User: How does this nanobody sit on its target, a TolC family protein from Christiangramia?

Target: MKLKLILLSIFLCFCTDLSSQKKLNRPSGIVGIKSIDSIVAQSFDLYDLLFDYETRIKEGELLCPEDICEVEKIFLNSENIIQEAIAAKVHFKKKNVITRTQATIHLEKAKRAVYYSRTASEKILLAQNVNYE

Starting nanobody: QVQLVESGGGLVRTGGSLRLSCAASGSLFGKYSVKWYRQAPGLQREWIATIYTINLVEYASSVEGRFTGSRENEETVYLYLNNLEPEDTAVYYCEVIDWEDVESYWGQGTQVTVSS

The predicted pose of the binder on its target:
């Protein structure tokens, strides 16, 4: 138990220094395909909210129950957006090569943001469940 | 190769109960949420429950209060069907969306038949 906790503490300090450097940025502009642009906007809106919560936690804030409820919404919304993003290829598969390339780039950036949001929100929620029980 | 297998279906009378299982050929359920669907003959496939990795289960309004989903382990989830009605007759499917590999995995389904 104690050795496990010490190793975990050392590991977490080391990892947090490596992982906290850069916020993901929205693509500049839009693709012009409503469904794709919606997925991109929703993905980064969730990511920006989650990033704010992570920053507050990193600065030592304890999230209140209302904040945990909002993080749960981020998790649930990210699950839905991931499904939409996976299915999105149908919305541009018949477009010209320039448009398909732009849509692919924007969609991949959106996937990175929403995948991060899903994973980070999950970690926050699972840690909170352990603390309440 | 990932495989999902549903089991536990059968013939049951109105008011009866069944336990459906979804088994994975890997530890998928530790990482990904599991969705349950059903499809009655001639109808569209209907989402009925999602078992999330955050110890939360979401239900469609048509089954809430009667069906209960649970995660047994990283390879097996259950769907408990209680207070069954003839309208619950359908083939029941589980789905996992592996968003890292961008793949949707489905089982072949298990038949549930509810008689009067």

Advisor: It lies across target helices. In CDR1 and CDR2, Ser33 hydrogen-bonds to target Glu79 and Thr53 to target Arg118 and Glu122, while Tyr52, Ile54 and Leu56 cover target Phe75, Leu76 and Leu125. In CDR3, Trp99 rests against target Ile82, Tyr115 and Arg118. Numbering is sequential along each chain. All structures and outcomes here are computed, not measured.

User: What does Ser33Phe/Trp99Phe/Val102Leu do to the nanobody?

Advisor: The variant is predicted to bind far more weakly. Phe33 trades the hydrogen bond for packing on target Phe75, Glu79 and Arg118. Phe99 keeps the tryptophan's partners, and Leu102 moves from target Ile86 to Ile82 and Lys111. Binder Thr53 loses its bond to target Arg118, so lost polar contacts may outweigh the gains.

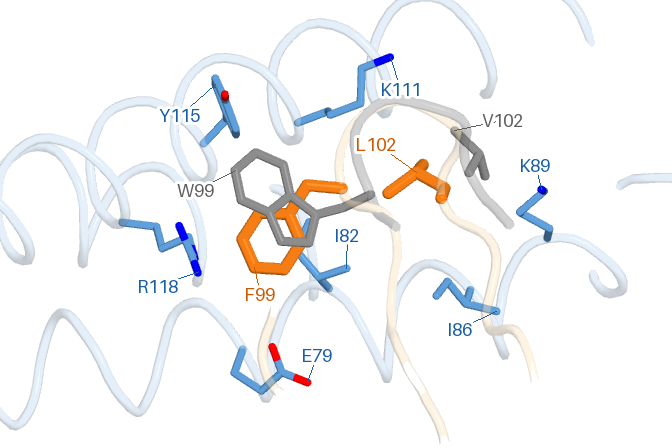
Trp99Phe and Val102Leu are shown with old side chains gray, new ones orange, and target residues including Ile82, Ile86 and Tyr115 blue. These views use one predicted model apiece and draw its polar contacts as dashes; the discussion ignores those that don't recur across predictions.

User: What about Tyr32His/Ile54Tyr/Ile97Val?

Advisor: Predicted binding is greatly reduced, with no reliable pose. Ile54 originally fits against target Phe75, Glu122 and Leu125, where tyrosine may be too bulky, though the other mutations could contribute.

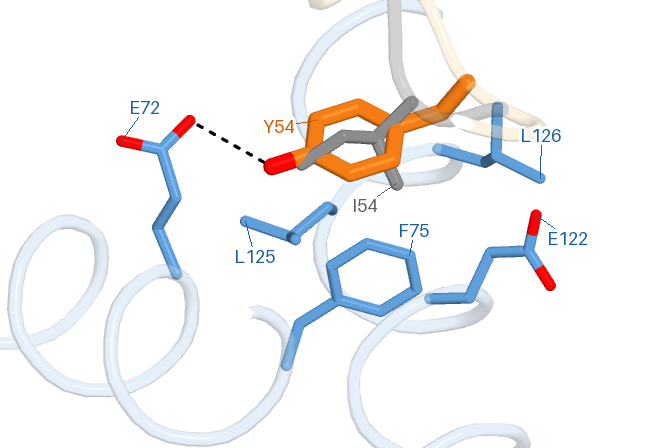
Ile54Tyr is shown beside target Phe75, Glu122 and Leu125.

User: And Thr53Ile/Ile54His?

Advisor: This pair is predicted to be strongly deleterious. Its placement is uncertain, but isoleucine lacks the hydroxyl Thr53 offers target Arg118 and Glu122, and histidine brings polarity to a largely hydrophobic patch.

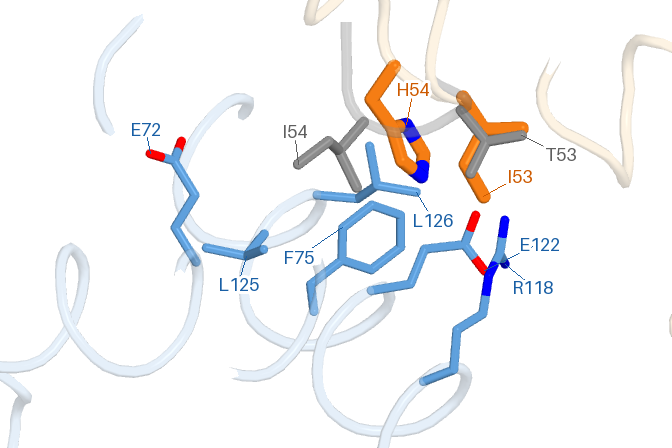
Thr53Ile and Ile54His are overlaid on the earlier pose near target Phe75, Arg118 and Glu122.

User: How does Lys31Leu/Ser33Thr/Ile54Val fare?

Advisor: It is predicted to weaken binding greatly, for reasons the contacts don't reveal. Binder position 31 still only grazes target Arg118, Thr33 keeps the bond to target Glu79, and Val54 retains isoleucine's partners while adding target Leu126.

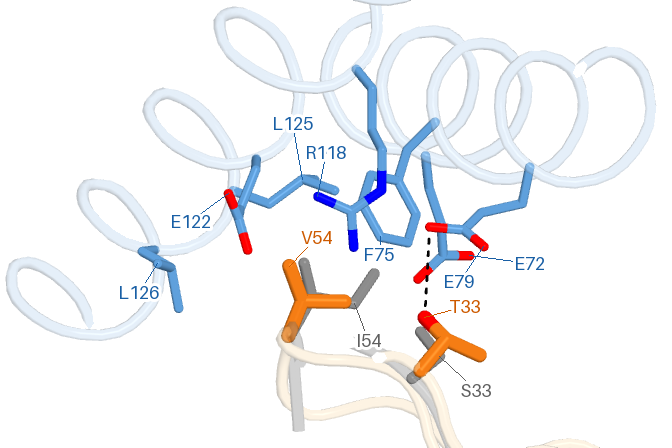
Ser33Thr and Ile54Val appear with target Phe75, Glu79 and Leu126.

User: What happens with Ser33Thr/Tyr52Phe/Thr53Ser?

Advisor: Predicted binding is again sharply reduced. Thr33 and Ser53 preserve the hydrogen bonds, and Phe52 still covers target Phe75, Leu76 and Glu79, leaving the loss unexplained.

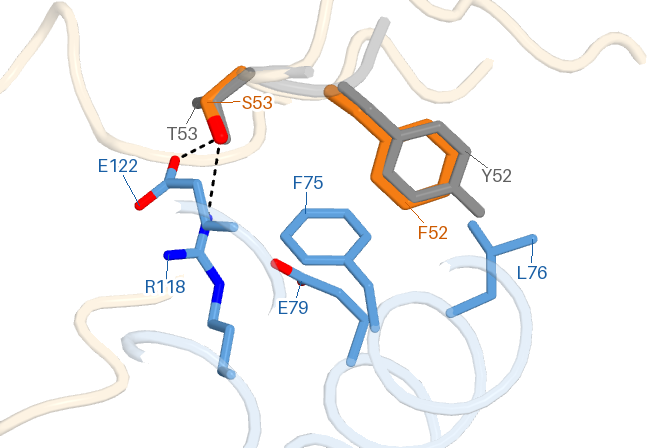
Tyr52Phe and Thr53Ser appear with target Phe75, Leu76, Arg118 and Glu122.

User: And Ile97Asn/Val102Leu?

Advisor: This variant is predicted to bind more tightly and becomes the best design so far. Binder position 97 shifts from target Gln83 to Ile86. The longer Leu102 keeps target Ile86, reaches Lys89 and Lys111, and bonds to Lys89 through its backbone. Binder Glu103 gains a salt bridge to that lysine. Both the bridge and Leu102 also occur in losing variants, so neither guarantees a gain.

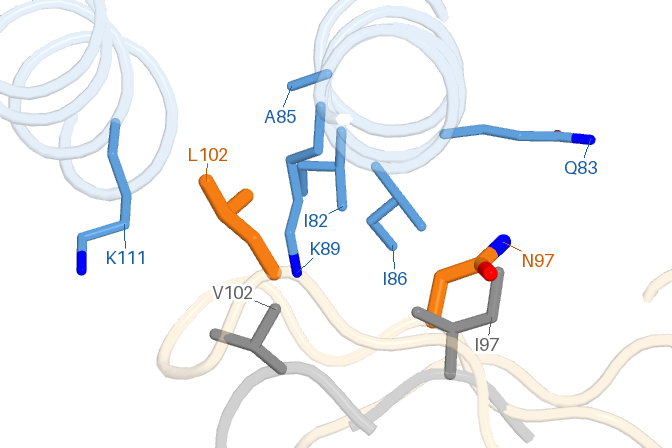
Ile97Asn and Val102Leu are shown among target Gln83, Ile86, Lys89 and Lys111.

User: On that design, what does Asn97Tyr/Asp101Leu/Leu102Ser do?

Advisor: It is predicted to be strongly deleterious. Tyr97 touches target Ile82 and Ile86, but neither Leu101 nor Ser102 holds a lasting contact. The pose shifts, and the salt bridge to target Lys89 disappears. Losing leucine's hydrophobic bulk at 102 plausibly loosens CDR3.

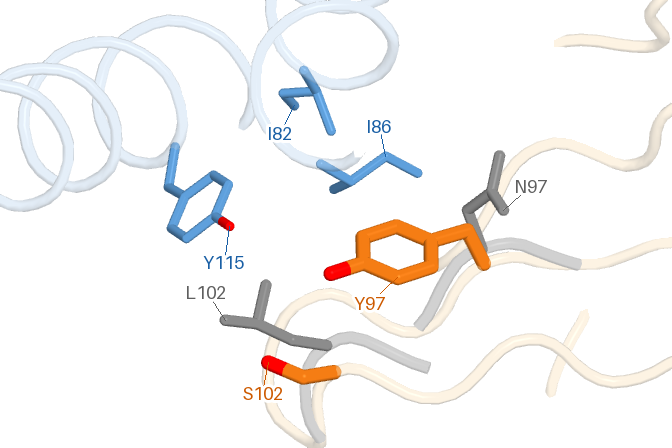
Asn97Tyr and Leu102Ser appear with target Ile82, Ile86 and Tyr115, the old binder overlaid on the new pose.

User: What about Tyr32Gly/Ser33Pro?

Advisor: The variant is predicted to bind much more weakly. Gly32, like the tyrosine, hardly meets the target. Pro33 touches target Glu79 but cannot donate a hydrogen bond, and binder Thr53 loses its bond to target Arg118. Both mutations may also reshape the loop.

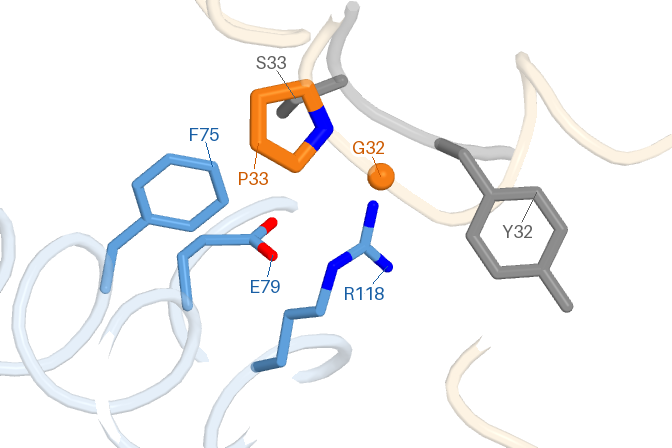
Tyr32Gly and Ser33Pro are shown near target Phe75, Glu79 and Arg118.

User: And Ser33Gly/Asn55Arg/Asn97Ser?

Advisor: Predicted binding is greatly reduced. Gly33 gives up the bond to target Glu79, and Arg55 stays peripheral. Ser97 leaves target Ile86 to bond with Gln83, which loses its bond to binder Lys35. The smaller side chains probably leave this helix less well covered.

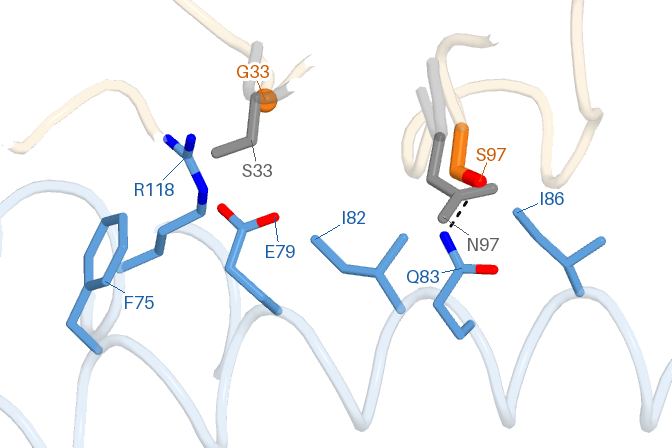
Ser33Gly and Asn97Ser appear with target Glu79, Gln83 and Ile86.

User: How does Lys35Arg/Tyr52Lys/Ile54Thr compare?

Advisor: It is predicted to weaken binding severely, and no dependable pose emerges. Beforehand, Lys35 bonds to target Gln83, while Tyr52 and Ile54 cover target Phe75 and nearby leucines. Lysine and threonine probably suit that greasy surface poorly.

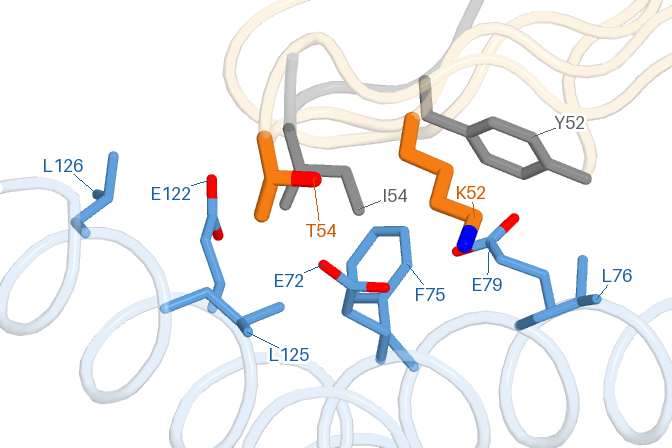
Tyr52Lys and Ile54Thr are shown beside target Phe75, Leu76, Leu125 and Leu126.

User: What does Ser33Phe/Thr53Ser/Trp99Phe do?

Advisor: Predicted binding is improved, making this the best design so far. Phe99 leaves target Arg118 and settles among Ile82, Ala85, Leu107, Ala110, Lys111, Val114 and Tyr115, a mostly hydrophobic pocket that may suit the smaller ring. Phe33 lies against target Phe75, Glu79 and Arg118. Target Glu79 loses its serine partner but gains a salt bridge with binder Lys35, and Ser53 keeps only the bond to target Glu122.

Both phenylalanines also occur in the first variant, which differs only in lacking Asn97 and Ser53, so their value appears to depend on context.

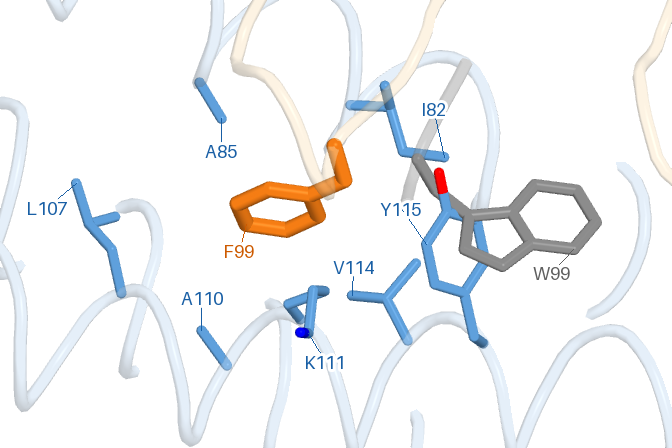
Trp99Phe is shown among target Ile82, Ala85, Leu107, Val114 and Tyr115.

User: From there, what about Tyr52Met/Leu56Ile?

Advisor: The pair is predicted to be roughly neutral and is not kept. Met52 covers target Phe75 and Leu76 as tyrosine does, suggesting that a ring is not essential. Binder position 56 moves from target Tyr132 to Phe75, while binder Ile54 loses some packing.

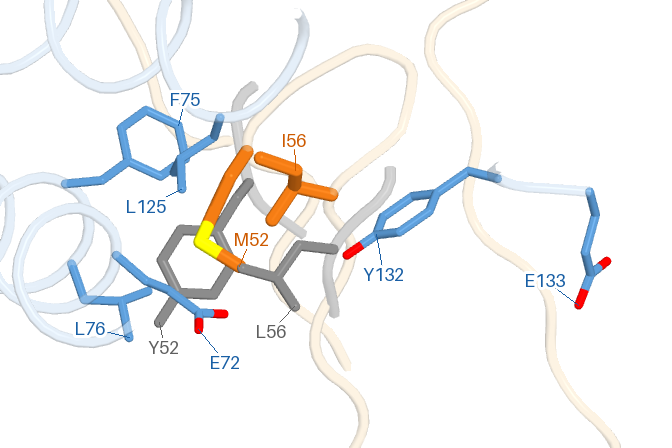
Tyr52Met and Leu56Ile appear with target Phe75, Leu76 and Tyr132.

User: And Asn97Tyr/Ser104Met?

Advisor: This variant is predicted to bind far more weakly and cannot be placed reliably. In the best design so far, Asn97 bonds to target Glu79 and touches Ile86, which binder Ser104 only brushes. Both variants carrying Tyr97 fare badly, hinting that the ring is too large, though neither isolates it.

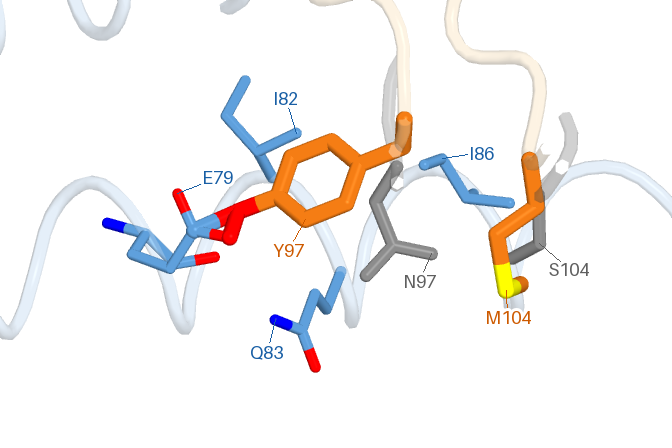
Asn97Tyr and Ser104Met are shown near target Glu79, Gln83 and Ile86.

User: What happens with Val57Asp/Asp98Val?

Advisor: It is predicted to strengthen binding and becomes the best design so far. Binder position 57 has no stable target contact before or after, and Val98 replaces a hydrogen bond to target Tyr115 with glancing contacts. Binder Leu56 gains packing on target Glu72, Phe75 and Leu76, while salt bridges to target Glu79 and Lys111 vanish. Binder Glu100 also no longer sits near the like-charged target Glu108. The benefit may therefore be indirect, and neither mutation can be credited alone.

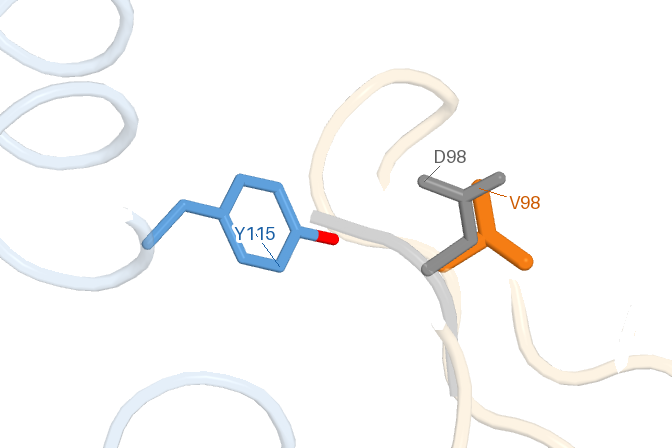
Asp98Val is shown beside target Tyr115.

User: On that background, what does Glu58Trp/Glu100Ile do?

Advisor: Predicted binding is sharply reduced, with no trustworthy pose. Glu100 lies against target Lys111 and bonds to Tyr115, a polar role isoleucine's side chain cannot fill. Glu58 only skims target Leu76, where tryptophan might crowd the interface.

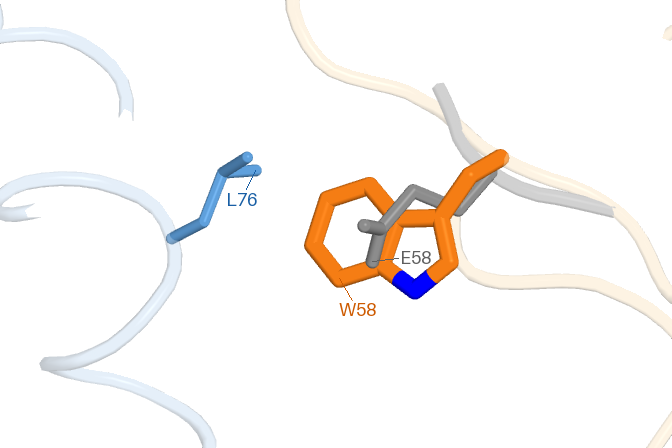
Glu58Trp is overlaid on the earlier pose beside target Leu76.

User: And Phe33Tyr/Asn55Asp/Leu56Ser?

Advisor: These mutations are predicted to be strongly deleterious, and the pose is uncertain. Tyrosine adds a hydroxyl where Phe33 meets target Phe75, Glu79 and Arg118. Aspartate could disrupt Asn55's bond to the backbone of target Asn131, and serine cannot match Leu56's hydrophobic cover of target Phe75, Leu76 and Tyr132. Any of these could contribute.

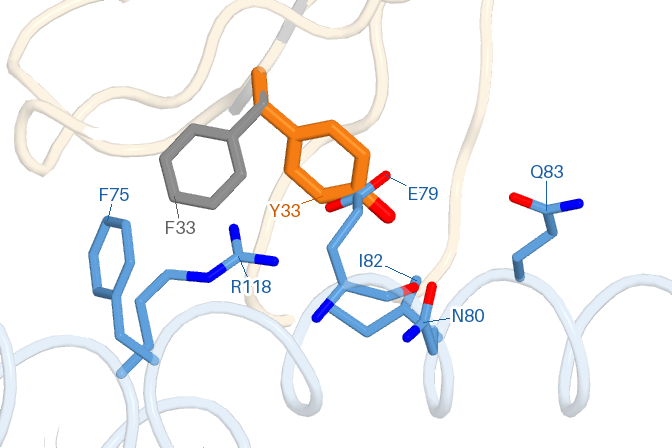
Phe33Tyr is overlaid on the earlier pose near target Phe75, Glu79 and Arg118.

User: Which design is best overall?

Advisor: The one carrying Ser33Phe/Thr53Ser/Val57Asp/Ile97Asn/Asp98Val/Trp99Phe/Val102Leu. It is predicted to bind far more tightly than the start, with a confidently modelled interface.

Its sequence: QVQLVESGGGLVRTGGSLRLSCAASGSLFGKYFVKWYRQAPGLQREWIATIYSINLDEYASSVEGRFTGSRENEETVYLYLNNLEPEDTAVYYCEVNVFEDLESYWGQGTQVTVSS

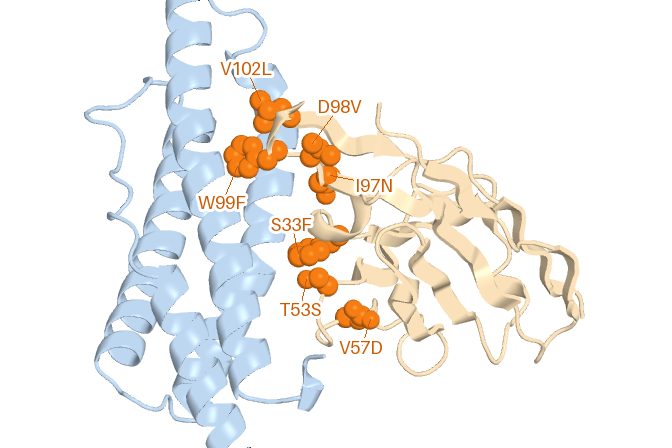
The whole complex is shown with the target pale blue, the binder pale orange and the mutated side chains as orange spheres.

User: What does this target want from a binder?

Advisor: The predictions favor hydrophobic cover of two regions. Binder Phe33, Ile54, Leu56 and tyrosine or methionine at 52 surround target Phe75. Binder Phe99 fills the pocket between target Ile82 and Val114, with Leu102 nearby on target Ala85, Lys89 and Phe92.

They also favor polar partners around these patches: binder Lys35 for target Gln83, a small hydroxyl at 53 for target Glu122, Asn55 for the target backbone at Asn131 and Tyr132, a compact Asn97 for target Glu79, Glu100 for target Tyr115, and Glu103 for target Lys89.

They disfavor variants that replace binder Ile54, put glycine or proline at 33 or tyrosine at 97, or shrink Leu56 or Leu102 to serine. These mutations all come in groups, so each preference is an inference that may change with the surrounding residues.